User: An aromatic tyrosine sits among acidic residues on the strands of my target, a DUF2283 domain-containing protein from a Dehalococcoidia bacterium. I have a 94-residue minibinder for that site.

Target: MKLEYDRKADAIYIYLSDAPYSYGRDLDKERRIDYAEDDTPIGVELLCVSEGLITDGLPNRAEIEQALSDRGIKIFA

Starting binder: DEVFEIFFADEQDAVYILYVVLWRLRRPLKDEDEELAKKVDEIMDDDDEQNELIAEFVDDYLSNNGDEFEFVVEVDGEEFEVDMTSMIEYLRNQ

Computed backbone of the complex, before any changes:
């Protein structure tokens, strides 16, 4: 699972699909899901990473949590 | 607003918020305007002082595409909505 971590922005982007971007929707101020035209989730944007991440409501949640854990990134239980 | 005054007391805090806006913009732009997406990448990769470039880009983008970004910041456990126009004016008056 491809993941970009930009420490300057304190943000992570997780790639779920190579489909072209169509629109995004915010779960809250720190979490956004991007979608393709057919409503397939294509990516997840997570902000304020150093404060800890919340994975509730994310698509592919278990896989995302594994990817974050593999990289030593803090997740709130 | 006391929250805006505290938040903008440090120019670097305002720069970080605008940088996060750039960081978010590049993904929608990759498929919609590849030349503009490359411009965003160049601004984000530049090690020089970028405050003016960031402010100019975000100002131009919002002027042409409306005020589509709303940022909510948390200060002392309370959430406050950030006005991008006011942030840009703050940076330009520093």
């Amino acid at each position: 699972m491809k993941l970009e971590y930009d420490r300057k922005a304190d943000a992570i982007y997780i790639y779920l699909s190579d489909a072209p971007y169509s629109y995004g929707r915010d779960l809250d101020k720190e979490r956004r899901i991007d979608y393709a035209e057919d409503d397939t989730p294509i990516g997840v944007e997570l902000l304020c990473v150093s404060e800890g991440l919340i994975t509730d409501g994310l698509p592919n949640r278990a896989e995302i949590e594994q990817a974050l854990s593999d990289r030593g990134i803090k997740i709130f239980a | 607003d006391e929250v805006f005054e505290i938040f903008f007391a440090d120019e670097q805090d305002a720069v970080y918020i605008l940088y996060v806006v750039l960081w978010r913009l590049r993904r929608p732009l990759k498929d919609e305007d590849e030349e503009l997406a490359k411009k965003v990448d160049e601004i984000m990769d530049d090690d020089d002082e970028q405050n003016e470039l960031i402010a100019e880009f975000v100002d131009d983008y919002l002027s042409n595409n409306g005020d589509e970004f709303e940022f909510v910041v948390e200060v002392d456990g309370e959430e406050f909505e950030v006005d991008m126009t006011s942030m840009i004016e703050y940076l330009r008056n520093q």

Model: That tyrosine is the target's Y13. The binder's first helix lays W23 and R27 against it, while binder R24 pairs with target E45, and binder R26 and R27 with target E4. All structures and outcomes here are computed, not measured in a lab.

User: Can P28L be regarded as beneficial for engaging the target?

Model: No, it is predicted to be inconsequential. Leucine rests against target Y21 just as proline does. Binder R27 loses its salt bridge to target E4, and binder D31 lets go of target P20 and Y21, without apparent cost. The starting design stays.

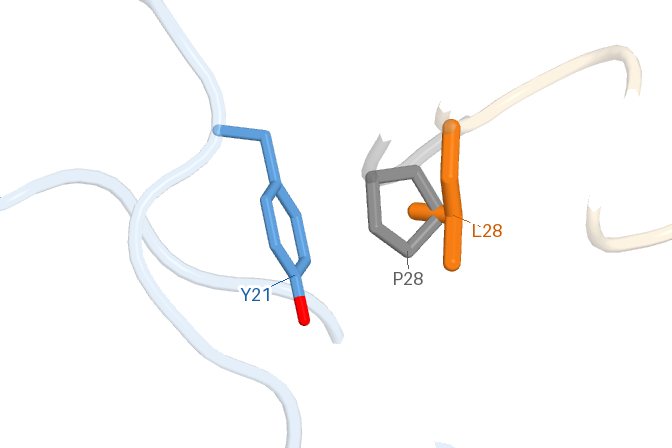
P28L beside target Y21, with the old side chain gray, the new one orange and target residues blue. The close-ups each come from a single predicted structure, whose polar contacts are dashed; the text follows the consensus of the predictions, so the two can differ.

User: How does P28A/D31H/E32G/E74M alter recognition of the target?

Model: Predicted recognition worsens, and the binder has no reliable placement. The substitutions change the residues facing target P20 and Y21, remove a salt bridge to target K29 and put flexible glycine in a helix. Any of these could contribute.

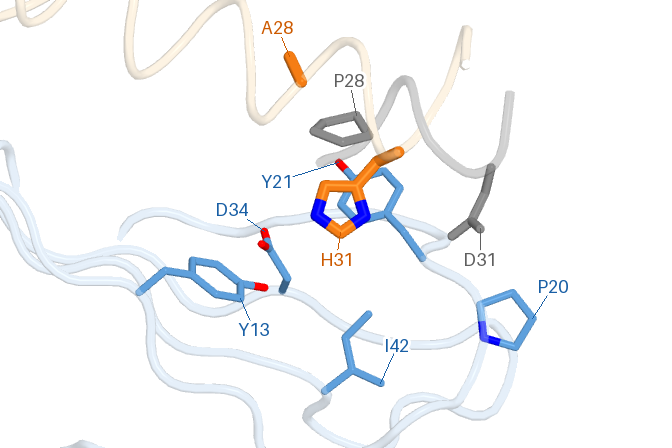
D31H and P28A near target P20 and Y21.

User: What happens to binding with Y19R/R24K/E74M?

Model: It is predicted to deteriorate, leaving the pose uncertain. In the starting design, binder Y19 hydrogen-bonds to target D6 and covers K8 and A9, while binder R24 and E74 pair with target E45 and K29. All change together, so the cause is unresolved.

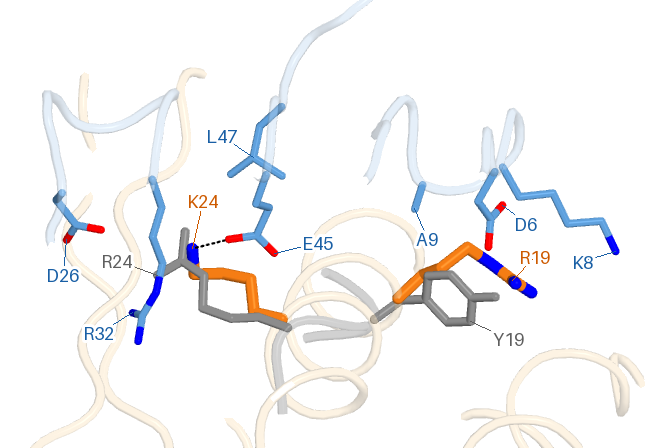
Y19R and R24K near target D6, K8, R32 and E45.

User: Explain briefly how F69Q changes binding.

Model: It erodes predicted binding, and no dependable pose emerges. Binder F69 is a loop residue with no steady target contact, so the contacts do not explain this.

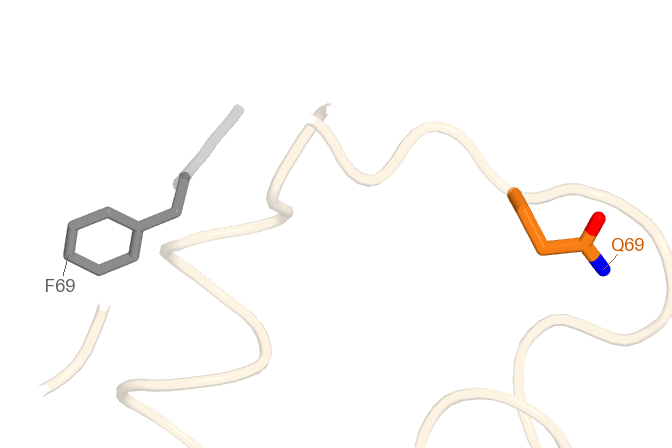
F69Q, with no target residue close enough to draw.

User: Does R24W/R27V/V72I/E74K retain less affinity than the best design so far?

Model: Yes, it is predicted to retain less, and its placement is unclear. Losing the arginines removes salt bridges to target E45 and E4, and binder K74 would put a positive charge by target K29. Both are plausible costs, though neither is isolated.

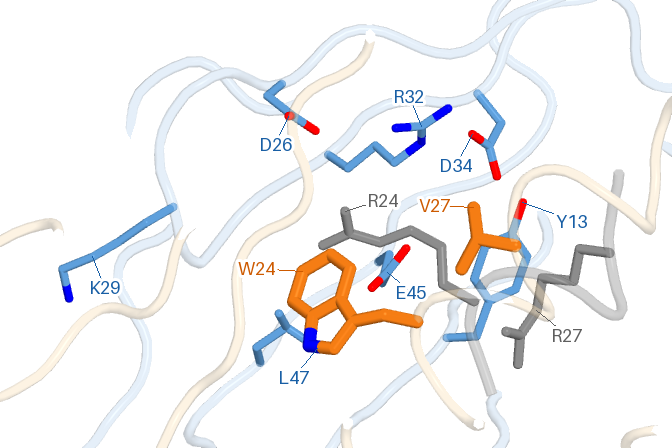
R27V and R24W near target Y13, R32 and E45.

User: Thinking about W23F/R26K/D59E. Worth it?

Model: Probably, yes. A gain in binding is predicted, and this becomes the best design so far. Binder F23 meets the same target residues as tryptophan: D6, A9, A11, I12, Y13 and E45. Binder K26 keeps the salt bridge to target E4, and E59 stays off the interface. Target D6 gains contact with binder M44 but loses its hydrogen bond to binder Y19. The smaller ring may fit more comfortably, but no substitution can take sole credit.

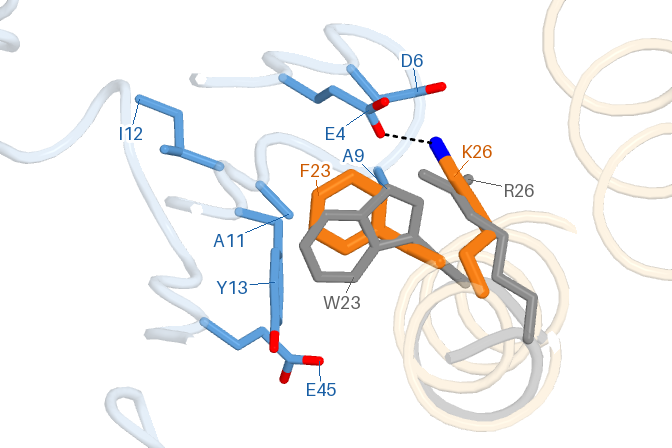
W23F and R26K with target E4, D6, A11, Y13 and E45.

User: Is D45P beneficial on top of that?

Model: No, it is predicted to be detrimental, with no trustworthy pose. Binder D45 only grazes target K8, but its neighbor M44 makes a backbone hydrogen bond to that lysine. Proline may distort this end of the second helix.

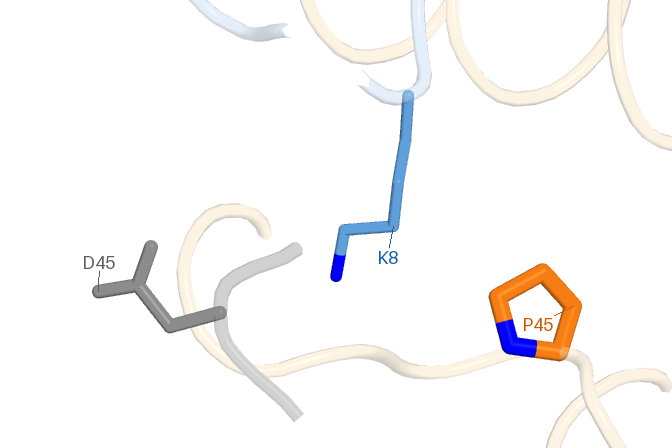
D45P beside target K8.

User: How does D45P/E70T/V72I alter recognition?

Model: Predicted recognition worsens sharply, and the binder finds no settled position. The proline is already unfavorable alone. Binder E70 has no steady target contact and V72 leans on target K29, but their shares of the loss cannot be separated.

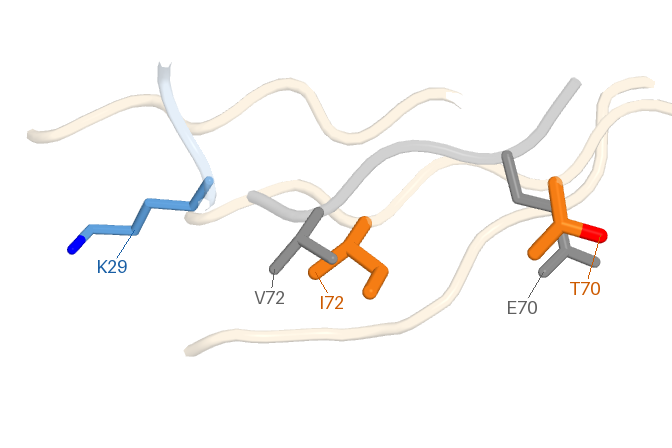
V72I and E70T near target K29.

User: What happens with Y16R/D45P/V72I?

Model: Binding is expected to deteriorate, again without a clear pose. Binder Y16 lies against target A9 before the change. With D45P present, this says little about the arginine or isoleucine.

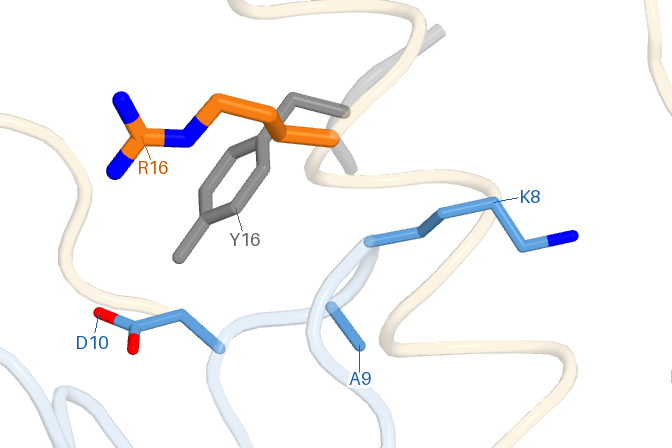
Y16R near target K8, A9 and D10.

User: What does D31P do?

Model: It erodes predicted binding severely and leaves the placement unreliable. Binder D31 touches target P20 and hydrogen-bonds to the backbone of Y21. The P28L design loses those contacts harmlessly, so proline disrupting the first helix is the likelier reason.

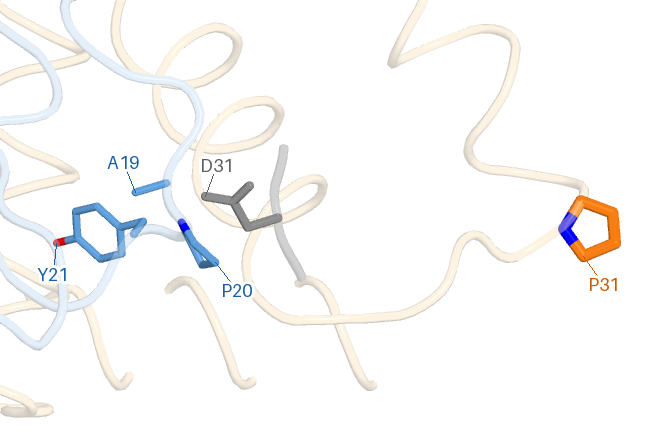
D31P near target P20 and Y21.

User: Does Y16R/M44F/V72I/E74A retain less affinity than the best design so far?

Model: No, it is predicted to hold more, and it takes over as the best design so far. Binder R16 keeps the contact with target A9 and adds a salt bridge to target D10. Binder F44 spreads over target D6, K8 and A9, and the backbone hydrogen bond to K8 passes to binder I43. Target K29 loses its contact with position 72 and its salt bridge to position 74, though A74 still touches it. The new charge pair and broader ring contact may outweigh that, but the gain belongs to the set.

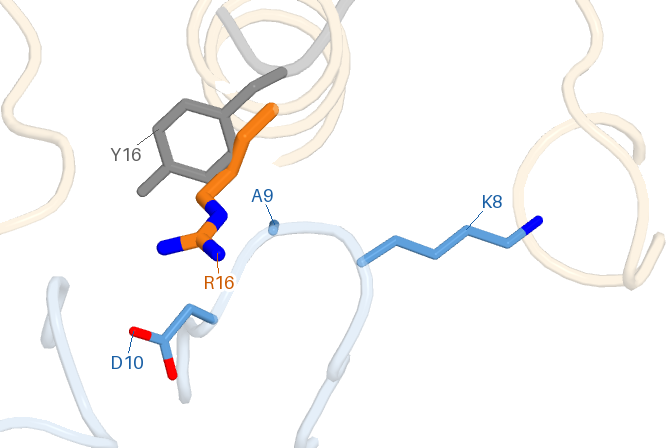
Y16R with target K8, A9 and D10.

User: Would F23E/R24K/R27K/V75F be worth it?

Model: Probably not; binding is predicted to fall steeply, with no credible pose. Glutamate replaces the central ring with a negative charge between target D6 and E45. Lysines keep their charge but lack the flat, hydrogen-bonding ends with which binder R24 meets target E45 and R27 meets Y13 and Y15. Binder V75 only brushes target C48. Several causes are possible.

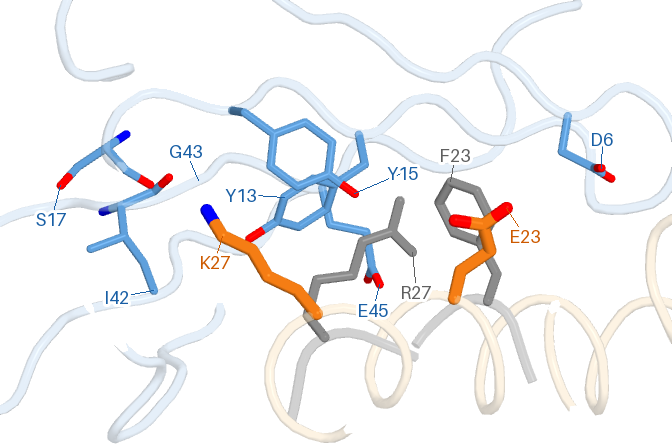
F23E and R27K near target D6, Y13, Y15 and E45.

User: Can F69Q be regarded as beneficial in the current design?

Model: Yes, here it is predicted to be beneficial, and it is carried forward. Position 69 still makes no steady target contact. Binder R27 now lies against target Y15, while binder I43 loses its hydrogen bond to target K8. These shifts do not clearly explain the reversal from the starting design, but the effect evidently depends on the surrounding sequence.

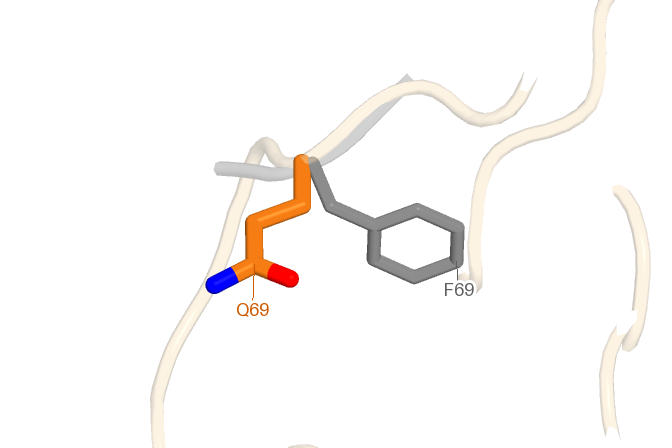
F69Q, with no target residue near enough to show.

User: How does F23Y/K26Q/K30R/A74K alter recognition?

Model: Modelled recognition becomes much worse, and the pose is doubtful. Tyrosine adds a hydroxyl that the patch around target A11 and I12 may not accommodate. Glutamine gives up the salt bridge to target E4, and binder K74 would face target K29. Position 30 has no steady contact beforehand. None is tested alone.

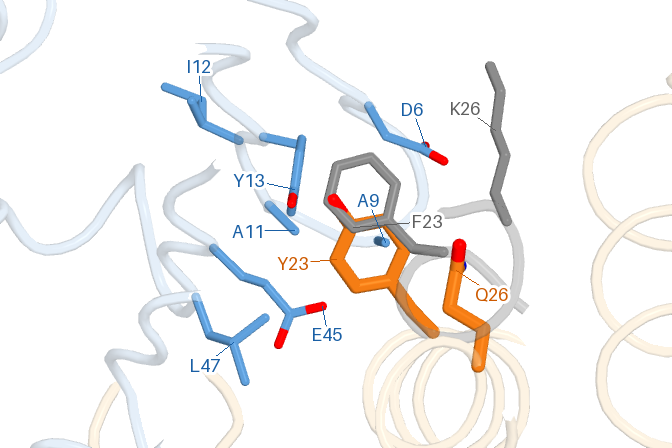
F23Y and K26Q near target D6, A11, I12 and Y13.

User: What happens with R24K alone?

Model: Predicted binding deteriorates sharply, and the binder cannot be placed with confidence. Binder R24 forms a salt bridge with target E45 and lies against target R32 despite their like charges. Arginine's flat guanidinium group can stack on another arginine while hydrogen-bonding to a carboxylate, which lysine probably cannot reproduce. This may also contribute to the earlier losses involving position 24.

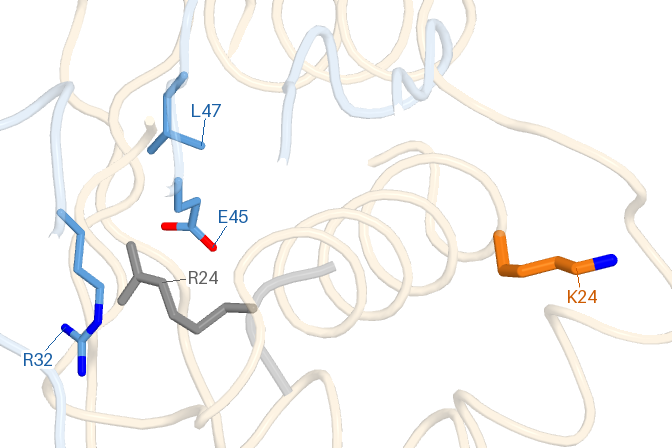
R24K near target R32, E45 and L47.

User: Briefly, how does D83T change binding?

Model: It boosts predicted binding, giving a new best design so far. Neither residue in this binder loop steadily touches the target, so the contacts offer no explanation.

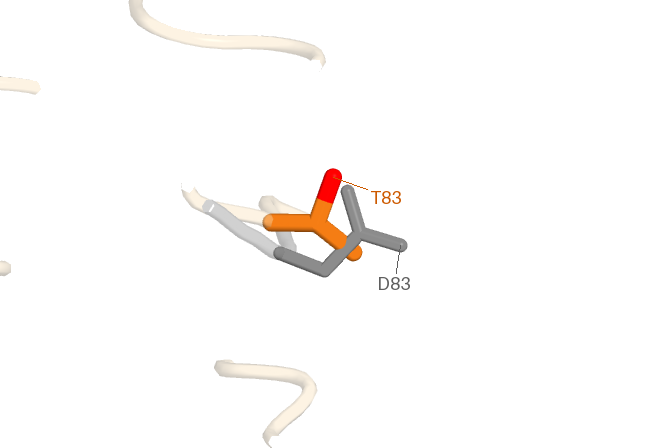
D83T, with no target residue within drawing range.

User: Does F44M/I54V/A74E retain less affinity than that design?

Model: Yes, it is predicted to retain less. Binder M44 touches target D6 as F44 now does, and position 54 stays off the interface. Binder E74 touches target K29 but brings its charge near target E30. Salt bridges appear from binder R27 to target E45 and from binder E79 to target K29. However, binder F23 leaves target A9, and hydrogen bonds involving the backbone are lost between binder R16 and target K8 and between binder G77 and target K29.

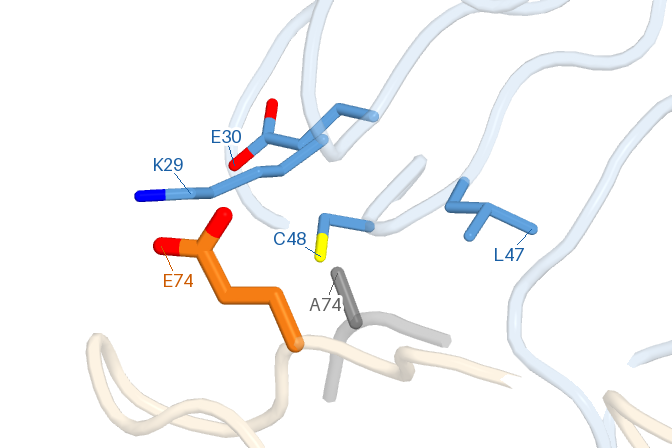
A74E with target K29, E30, L47 and C48.

User: Thinking about D10N in the binder. Worth it?

Model: Probably not; binding is predicted to fall. This loop position has no steady target contact either way. Binder R27 gains a salt bridge to target E45 and binder F44 touches target K8, but binder R16 loses its hydrogen bond to the K8 backbone. Any effect seems indirect.

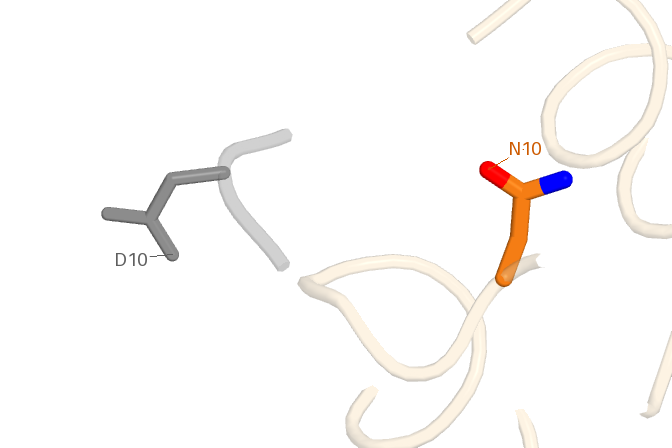
Binder D10N, with no target residue close enough to draw.

User: Can A74E by itself be regarded as beneficial?

Model: No, it is predicted to be detrimental, so alanine stays. Glutamate again sits near target E30, and this time it forms no salt bridge of its own with K29, unlike in the starting design. The same hydrogen bonds from binder R16 and G77 disappear, and the same new salt bridges do not compensate. Repulsion from E30 may shift the binder, which could also account for the loss with F44M/I54V/A74E.

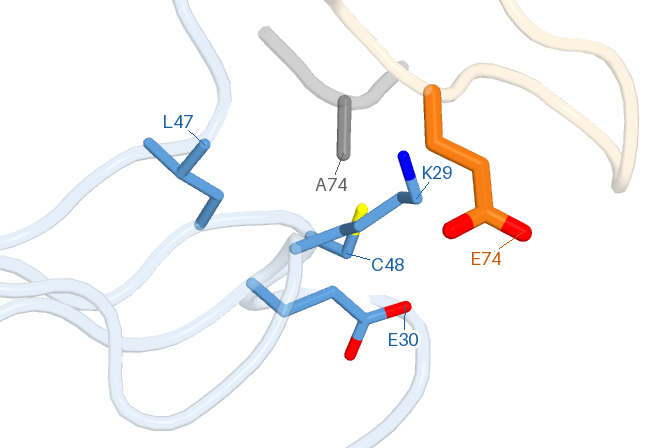
A74E beside target K29 and E30.

User: Which design is best overall, and what does this target want?

Model: The best carries Y16R/W23F/R26K/M44F/D59E/F69Q/V72I/E74A/D83T. It is predicted to bind far better than the start, with a confidently modelled interface.

Final binder: DEVFEIFFADEQDAVRILYVVLFRLKRPLKDEDEELAKKVDEIFDDDDEQNELIAEFVEDYLSNNGDEQEFIVAVDGEEFEVTMTSMIEYLRNQ

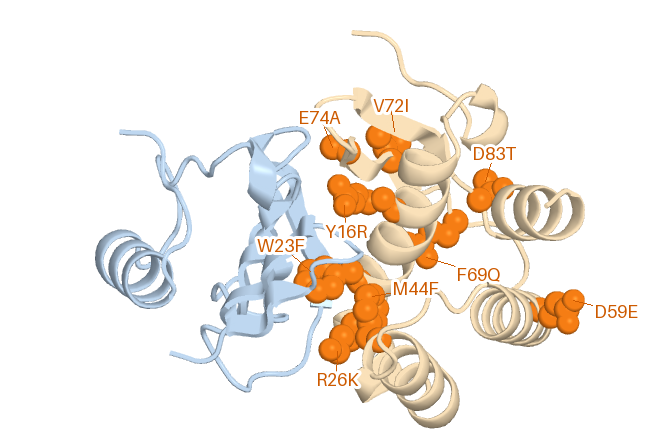
The final complex, with the target pale blue, the binder pale orange and side chains that differ from the start as orange spheres.

The predictions favor a first helix that centers a nonpolar ring, F23, on the target patch around A11, I12 and Y13, with binder Y19 and V20 covering target A9. Positive binder side chains meet the surrounding acids: R16 at target D10, K26 and R27 at E4, and R24 at E45. Arginine at 24 has the clearest support, since even lysine is strongly disfavored. At the edges, the best design places F44 against target D6 and a small, neutral A74 against target K29.

The predictions argue against proline at binder positions 31 and 45, and against glutamate at 74 in the final setting. Designs with a polar group at 23 or lysine at 74 also fare poorly, though only in combinations. Binder loop positions 10, 69 and 83 affect the outcome without touching the target, so they need checking in each new sequence.